User: The target is a DNA binding domain of the excisionase family, from Bacteria.

Target sequence: MDKEYQREDEIMTISEVAKYLKISEVTTYKFVQEGKIQGFKVGRHWRVKRSDLVEFIEKQRRVEPT

Starting binder, an antibody Fv with heavy chain (HC) and light chain (LC), each numbered sequentially as shown: VH: EVQLQQSGAELVRPGALVKLSCKASGFTITDYSMHWVKQRPEQGLEWIGRIFAEDNELIYDPKFQGKASITADTSSNTAYLQLSSLTSEDTAVYYCARLFSSGDEYKFDYWGQGTSVTVSS VL: DIQMTQSPASLSVSVGETVTITCRASENIDNELAWYQQKQGKSPQLLVYAASNLADGVPSRFSGSGSGTQYSLKINSLQSEDFGNYYCQHASLFEPTTFGGGTKLEIK

Here is the predicted structure of the unmutated complex.
């Protein structure tokens, strides 16, 4: 069983994403709401796939500052 | 220890302006949303609005648009509520509160002690 | 905006009785519901959050329940210190938050 693949498919809350990125929950929610971090809703609650969080991080590494 | 210390009681005339403060200690206000709540004598709680101090994003209850102005000063770790064009209907106790979130769980876990505003006729 | 309808507006009960206060949301709020107690002259104090989680230091005679649009606060074996006002709240990170109209709990 591939534990690394299962971890990458993990479903995260806003709070968990914020802790992972070391930013505020406020900023994290705005990133998800605006589509900067891809997320989806279960009822009223946002969720983020770990793989989509990794994709956001990779985009930040390649984007030039403005 | 988390505390929200609010400014002292105000006795003001109709038509005046007042600015109330809510100084936070034990946490940094840019990490939370800061909320203001009105309570008229012998009445319930009315939510006024909130600020995200990190970027100054604001939401107001429509009833308070044009009446209330919420600001924050991150250097002093203080949120403010300004009330303009005061009338007797603005006589109330005003609370500040912090919204705490963890996962999908939200709560006003700390409240200020309240500031009494009396608008004399 | 989400409307919170709280009932009853007041209750007159005796020490030792069990009390239930209800709160109806105008639409599903997925347990984004808090309960507060407010004694005269004091700030509100958190009792319950996320519909059913007791806040630290709150006696176990308090319990919250419900889902969707219907929520309840139950107080078992009422004590003299439990008299006061109770408010439900739709508590949200980014949406406007709203309070129910309140319930005044009085000694009979």

Every effect on binding discussed here, like every structure, is a computer prediction, not a measurement.

The first step is HC G103I + LC E32H. What did the old residues do, and how does the pair fare?

Advisor: HC Gly103, in CDR-H3, only grazes the target's Thr13 and Ser15. LC Glu32, in CDR-L1, hydrogen-bonds to the target's His45 and packs against it. With both substitutions, the design is expected to be a weaker binder, so the start remains the incumbent, the best design so far. Neither new side chain is placed reliably enough for its contacts to be read, so the model gives no clear reason and cannot say which change matters more.

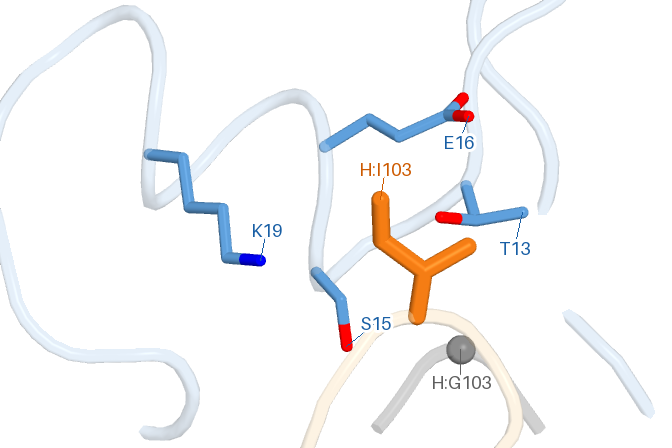
HC G103I near target residues Thr13, Ser15, Glu16 and Lys19, with the old side chain in gray, the new one in orange and the target in blue. The close-ups each come from a single predicted structure, whose polar contacts are dashed; the discussion ignores those that don't recur across predictions.

User: Still from the starting design, take HC E54S + LC N28D. Do these positions matter?

Advisor: HC Glu54, in CDR-H2, hydrogen-bonds to target Thr27. LC Asn28, in CDR-L1, uses its backbone to hydrogen-bond to target Arg44. The predicted binding is about the same after the step, and the incumbent stays. HC Ser54 loses the bond to Thr27 and merely brushes target Val26. LC Asp28 keeps its backbone bond, which is unsurprising, since a side-chain swap need not disturb it. LC Asp30 also gains packing on target His45, so a small loss and a small gain may offset each other.

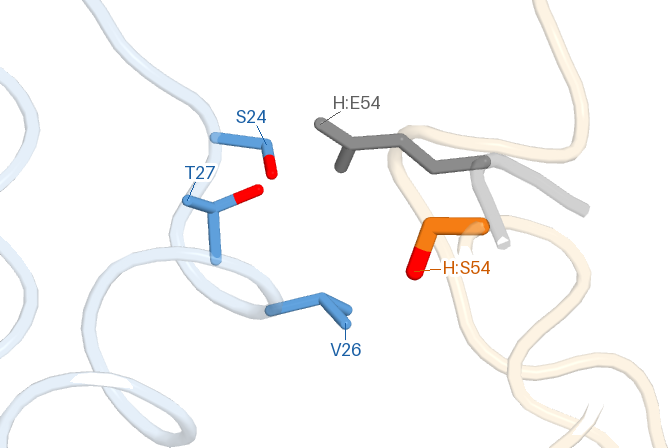
HC E54S near target residues Ser24, Val26 and Thr27.

User: Back to HC Gly103, this time alone: G103N. What does asparagine do where glycine had so little contact?

Advisor: The modelled interface improves greatly, and HC Asn103 is carried forward in the new incumbent. Its side chain hydrogen-bonds to target Thr13, while its backbone bonds to target Ser15, at the start of a helix. A likely reason is that asparagine brings a polar side chain to a polar patch, where glycine has none to offer. Contacts in CDR-H2 rearrange too: HC Asp55 gives up its salt bridge with target Lys30 for hydrogen bonds to Ser24 and Thr27, so the gain may not be entirely local.

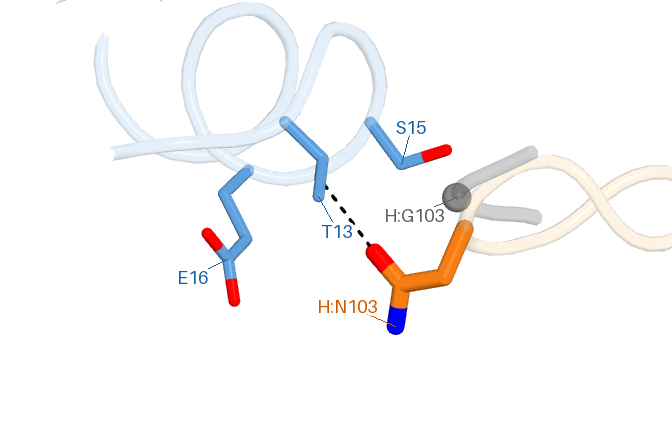
HC G103N near target residues Thr13, Ser15 and Glu16.

User: On that incumbent, the next step is HC D55W + LC F94E: one acid becomes a large aromatic, and one aromatic becomes an acid. What is at stake?

Advisor: HC Asp55 now hydrogen-bonds to target Ser24 and Thr27 and packs on Val26. LC Phe94, in CDR-L3, packs on target Glu25 and Tyr29. Together the substitutions are expected to make a stronger binder, and both are kept. HC Trp55 spreads over target Val26, Thr27 and Lys30. LC Glu94 still packs on Tyr29 and adds a salt bridge with target Lys41 and a hydrogen bond to Trp46. The likely logic is broad packing on one side and opposite charges on the other, though the step does not separate their shares.

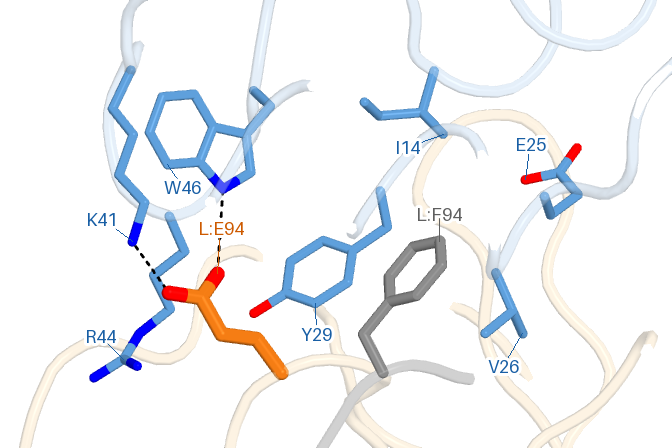
LC F94E near target residues Ile14, Glu25, Val26, Tyr29, Lys41, Arg44 and Trp46.

User: With HC Trp55 and LC Glu94 in place, what about HC S102P, next door to the useful asparagine?

Advisor: HC Ser102 makes only slight contact with target Ser15 and Glu25. With proline there, the design is expected to be a weaker binder, and the incumbent is unchanged. HC Pro102 grazes the same two residues, so the contacts do not explain the drop. Proline does restrict the backbone, which could matter in a CDR-H3 loop, but that is only a possibility.

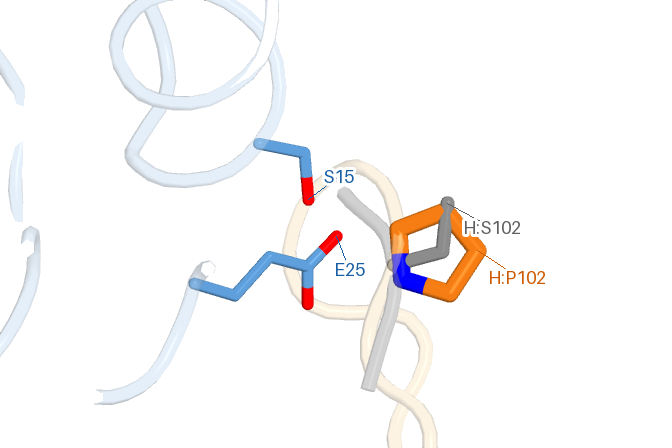
HC S102P near target residues Ser15 and Glu25.

User: Next is HC W55D + LC I29R. Aspartate returns to position 55, facing a lysine. Does charge do as well as packing?

Advisor: HC Trp55 packs on target Val26, Thr27 and Lys30; LC Ile29 lies lightly against target Arg44. The modelled interface deteriorates, and the incumbent holds. HC Asp55 does form a salt bridge with Lys30, but it also sits near target Glu34, another negative charge. LC Arg29 comes close to Arg44, positive near positive. Either clash of like charges could contribute, and the pair cannot be untangled.

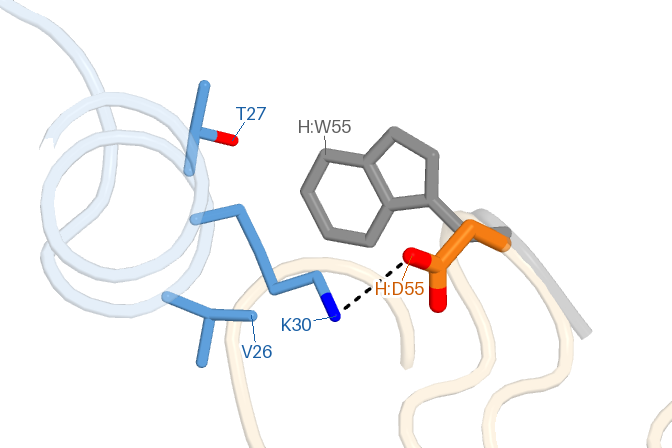
HC W55D near target residues Val26, Thr27 and Lys30.

User: And HC S33K + LC E95D? The second keeps the charge and only shortens the side chain.

Advisor: HC Ser33, in CDR-H1, touches target Val26 only lightly, whereas LC Glu95 holds a salt bridge with target Arg44. The pair is expected to be a much weaker binder and is dropped. HC Lys33 gains nothing new, and LC Asp95 has no lasting contact with the target. The shorter acid may not reach Arg44. However, the whole pose shifts, and HC Asp31 and HC Phe52 lose packing as well, so the fault cannot be pinned on one substitution.

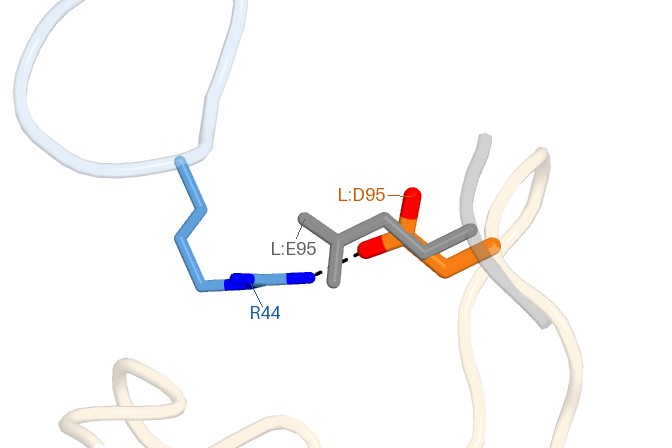
LC E95D near target residue Arg44.

User: From the same incumbent, HC S101P + LC D30N. What do these two residues hold?

Advisor: HC Ser101 hydrogen-bonds to target Glu25. LC Asp30 uses its side chain to hydrogen-bond to the backbone of target Arg44, and also packs on that residue. The step leaves a much weaker predicted binder, so neither change is kept. LC Asn30 reproduces the old contacts, although it gives up a negative charge beside an arginine. HC Pro101 cannot replace serine's side-chain hydrogen bond and only skims Glu25 and Val26. Both losses are plausible contributors, but the drop belongs to the pair.

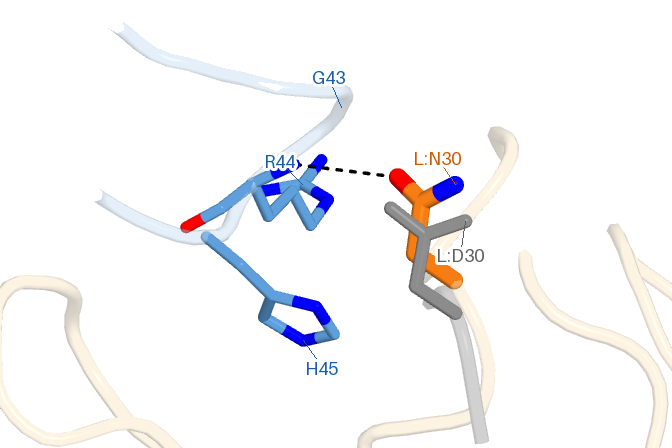
LC D30N near target residues Gly43, Arg44 and His45.

User: Now HC F52G + HC Y106F. How much does the phenylalanine in CDR-H2 contribute?

Advisor: HC Phe52 packs on target Val26, Tyr29 and Lys30, along one helix. HC Tyr106, in CDR-H3, has only a light touch on target His45. Without them the design is expected to be a weaker binder, and the incumbent stands. HC Gly52 retains just a faint contact with Val26, and HC Phe106 has no stable one. Removing a large nonpolar side chain from the helix is the likelier cost, though the step does not prove it.

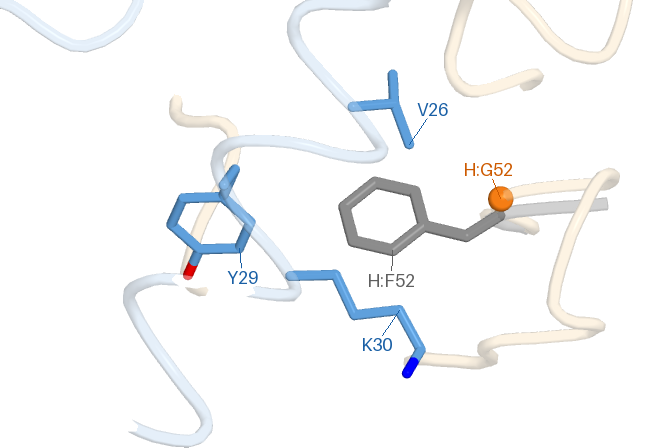
HC F52G near target residues Val26, Tyr29 and Lys30.

User: What if position 52 keeps its bulk but gains a charge: HC Y32G + HC F52R?

Advisor: HC Tyr32, in CDR-H1, lightly touches target Val26, and HC Phe52 has the helix contacts just described. The modelled interface deteriorates badly, so this step is not adopted. HC Gly32 still brushes Val26, while HC Arg52 packs on Val26 alone, losing Tyr29 and Lys30. A positive side chain seems a poor substitute for a nonpolar one beside a lysine, but the tyrosine was removed at the same time.

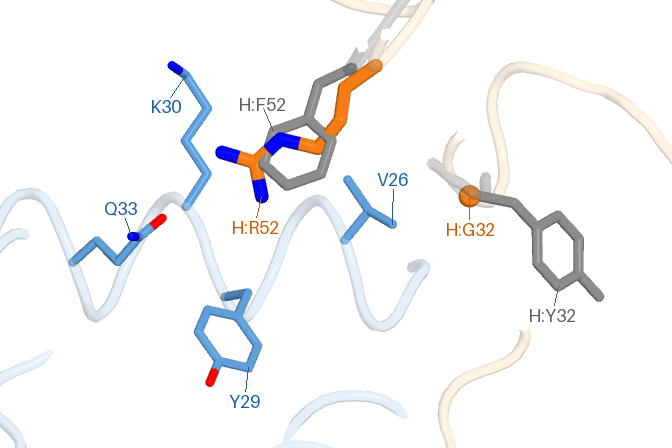
HC F52R and HC Y32G near target residues Val26, Tyr29, Lys30 and Gln33.

User: Position 55 again, with a smaller aromatic: HC W55F + HC S102A.

Advisor: HC Trp55 covers target Val26, Thr27 and Lys30, and HC Ser102 barely reaches Ser15 and Glu25. Predicted binding is essentially level, and the incumbent remains. HC Phe55 still packs on Thr27 and Lys30, and HC Ala102 sits much as serine did. HC Ser101 loses its hydrogen bond to target Glu25 while HC Glu54 gains one to Thr27. An aromatic ring at 55 may be enough to preserve the packing.

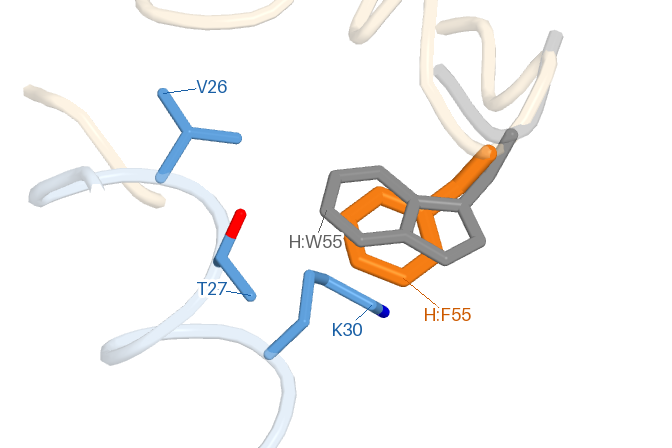
HC W55F near target residues Val26, Thr27 and Lys30.

User: How about HC D31T + HC D104E, which lengthens an acid in CDR-H3?

Advisor: HC Asp31 packs on target Ser24. HC Asp104 packs on target His45 and forms a salt bridge with Arg47, both on a strand. The step comes out about even, so the incumbent is retained. HC Thr31 still packs on Ser24, and HC Glu104 keeps both earlier contacts while adding a hydrogen bond to His45. Some contacts elsewhere disappear, including the one from HC Asn103 to Thr13. Keeping the negative charge opposite Arg47 probably helps the design hold level.

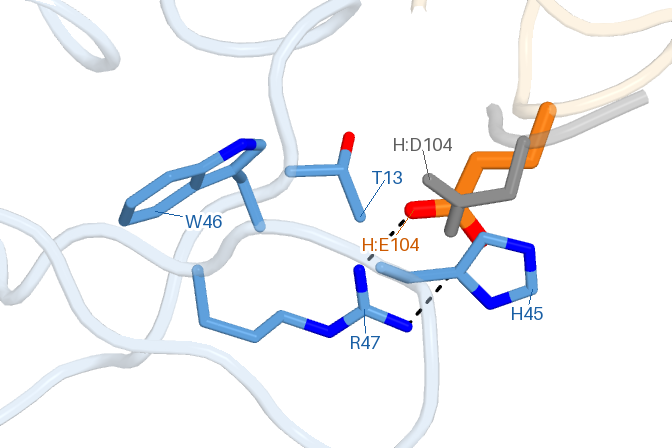
HC D104E near target residues Thr13, His45, Trp46 and Arg47.

User: Can HC F52N, on its own, settle what position 52 needs?

Advisor: It helps. HC Phe52 packs on target Val26, Tyr29 and Lys30; with asparagine, the design is expected to be a weaker binder, and phenylalanine stays. HC Asn52 packs only on Val26. Because nothing else changed, the loss belongs to this substitution. The likely reason is that a smaller, polar side chain covers less of the helix.

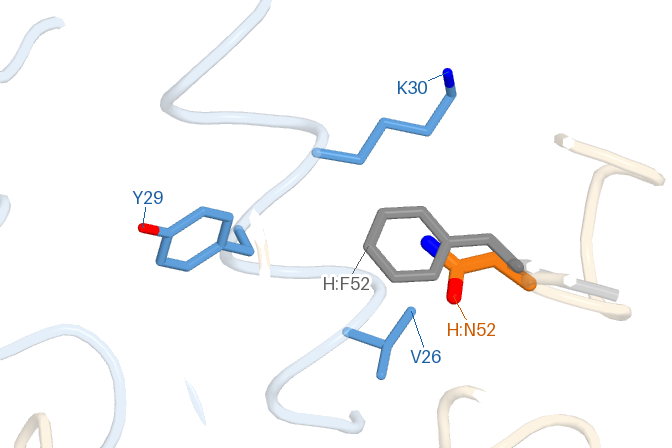
HC F52N near target residues Val26, Tyr29 and Lys30.

User: And HC W55Y, also alone?

Advisor: The tryptophan's packing on target Val26, Thr27 and Lys30 is again what is at risk. Predicted binding hardly changes, and the incumbent keeps its tryptophan. HC Tyr55 packs on Lys30 only, while HC Glu54 regains a hydrogen bond to Thr27. Tyrosine is also a large aromatic, so the packing on Lys30 may be the part that counts.

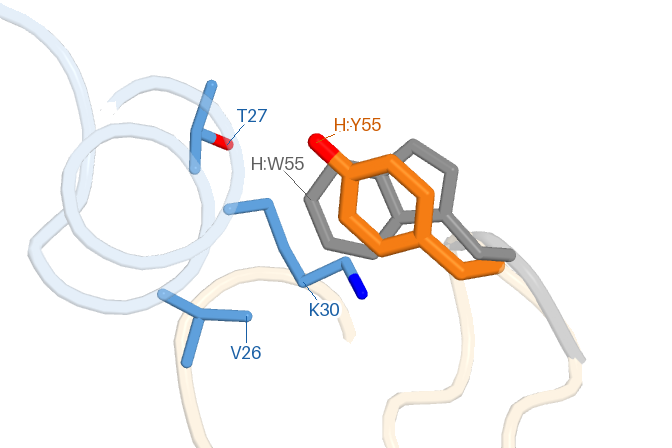
HC W55Y near target residues Val26, Thr27 and Lys30.

User: Then HC D31H + HC D104N. Here the acid at 104 loses its charge but hardly changes size.

Advisor: HC Asp31 packs on target Ser24, and HC Asp104 pairs with Arg47 while packing on His45. The modelled interface deteriorates, and the step is set aside. HC His31 still packs on Ser24. HC Asn104 stays on His45 but has a hydrogen bond to Arg47 in place of the salt bridge. Losing the charge attraction is a reasonable explanation, though HC D31H could share the blame.

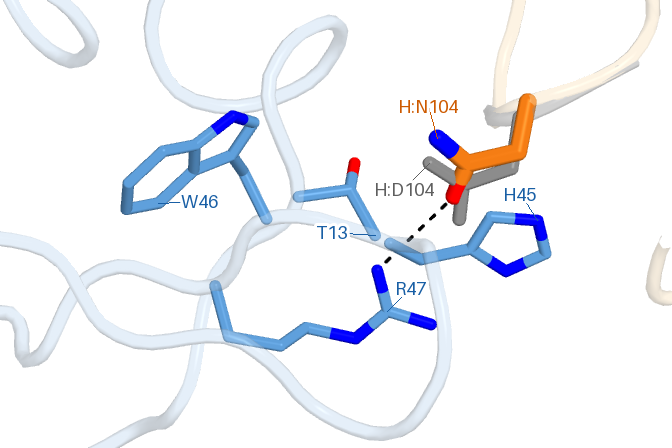
HC D104N near target residues Thr13, His45, Trp46 and Arg47.

User: Next, HC F52L + LC E32D: a nonpolar swap on one chain and a shorter acid on the other.

Advisor: HC Phe52 packs on target Val26, Tyr29 and Lys30. LC Glu32 packs on target Arg44 and hydrogen-bonds to His45. The pair is expected to be a stronger binder and becomes the new incumbent. HC Leu52 packs on the same three residues, so a bulky nonpolar side chain seems to suffice without a ring. LC Asp32 keeps the hydrogen bond to His45 and now packs on it. How the gain divides between them is unknown.

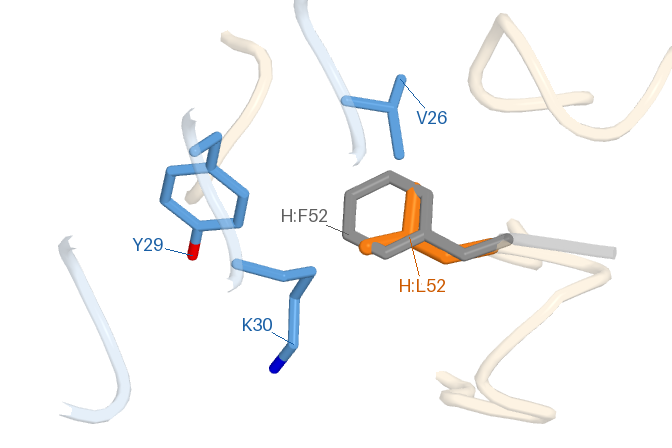
HC F52L near target residues Val26, Tyr29 and Lys30.

User: On this updated incumbent, what does HC D104R do?

Advisor: HC Asp104 still packs on target His45 and forms its salt bridge with Arg47. Reversing the charge is expected to give a much weaker binder, and the incumbent survives. HC Arg104 packs on His45 and hydrogen-bonds to it, but lies close to Arg47. Repulsion between two positive charges is the likely reason, and here the substitution stands alone.

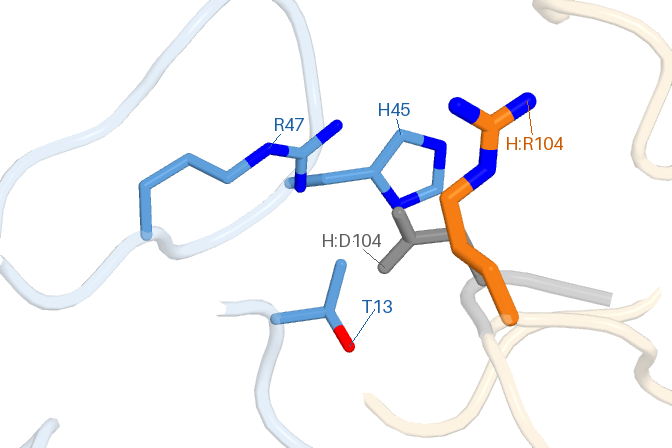
HC D104R near target residues Thr13, His45 and Arg47.

User: Which design is the overall best, and what does this target want from a binder?

Advisor: The best is the incumbent carrying HC F52L, HC D55W, HC G103N, LC E32D and LC F94E, and it is predicted to bind much more strongly than the start.

Final binder: VH: EVQLQQSGAELVRPGALVKLSCKASGFTITDYSMHWVKQRPEQGLEWIGRILAEWNELIYDPKFQGKASITADTSSNTAYLQLSSLTSEDTAVYYCARLFSSNDEYKFDYWGQGTSVTVSS VL: DIQMTQSPASLSVSVGETVTITCRASENIDNDLAWYQQKQGKSPQLLVYAASNLADGVPSRFSGSGSGTQYSLKINSLQSEDFGNYYCQHASLEEPTTFGGGTKLEIK

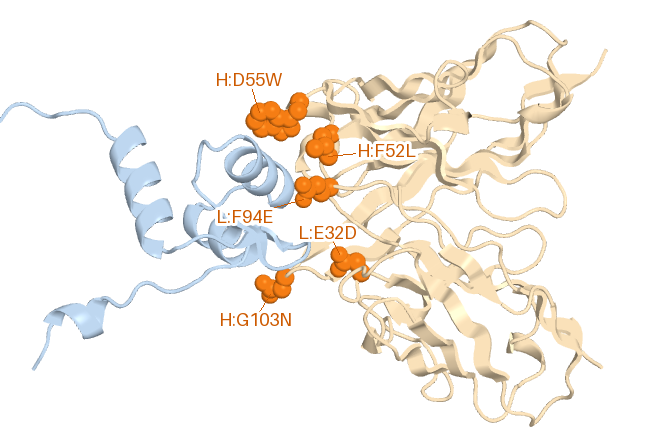
The whole final complex, with the target in pale blue, the binder in pale orange and the side chains that differ from the start as orange spheres.

On the heavy chain, the predictions favor a bulky nonpolar residue at 52, against target Val26, Tyr29 and Lys30. Leucine and phenylalanine serve; asparagine alone costs binding, and glycine and arginine did poorly in pairs. Position 55 suits a large aromatic over Lys30: tyrosine matches tryptophan, and phenylalanine held level in a pair. Aspartate looks less suitable, though it was never isolated against tryptophan.

At HC 103, asparagine is the clearest single gain, meeting Thr13 and Ser15. HC 104 should stay acidic opposite Arg47; arginine is strongly disfavored. Proline is best avoided at HC 102, and probably at HC 101.

On the light chain, the predictions favor acids around the target's positive residues: Glu27, Asp30 and Glu95 near Arg44, and Glu94 by Lys41. Asp32 suits His45. This evidence is softer, because every light-chain substitution came with a heavy-chain one, and Glu27 was never varied. Added positive charge near Arg44 is a sensible thing to avoid.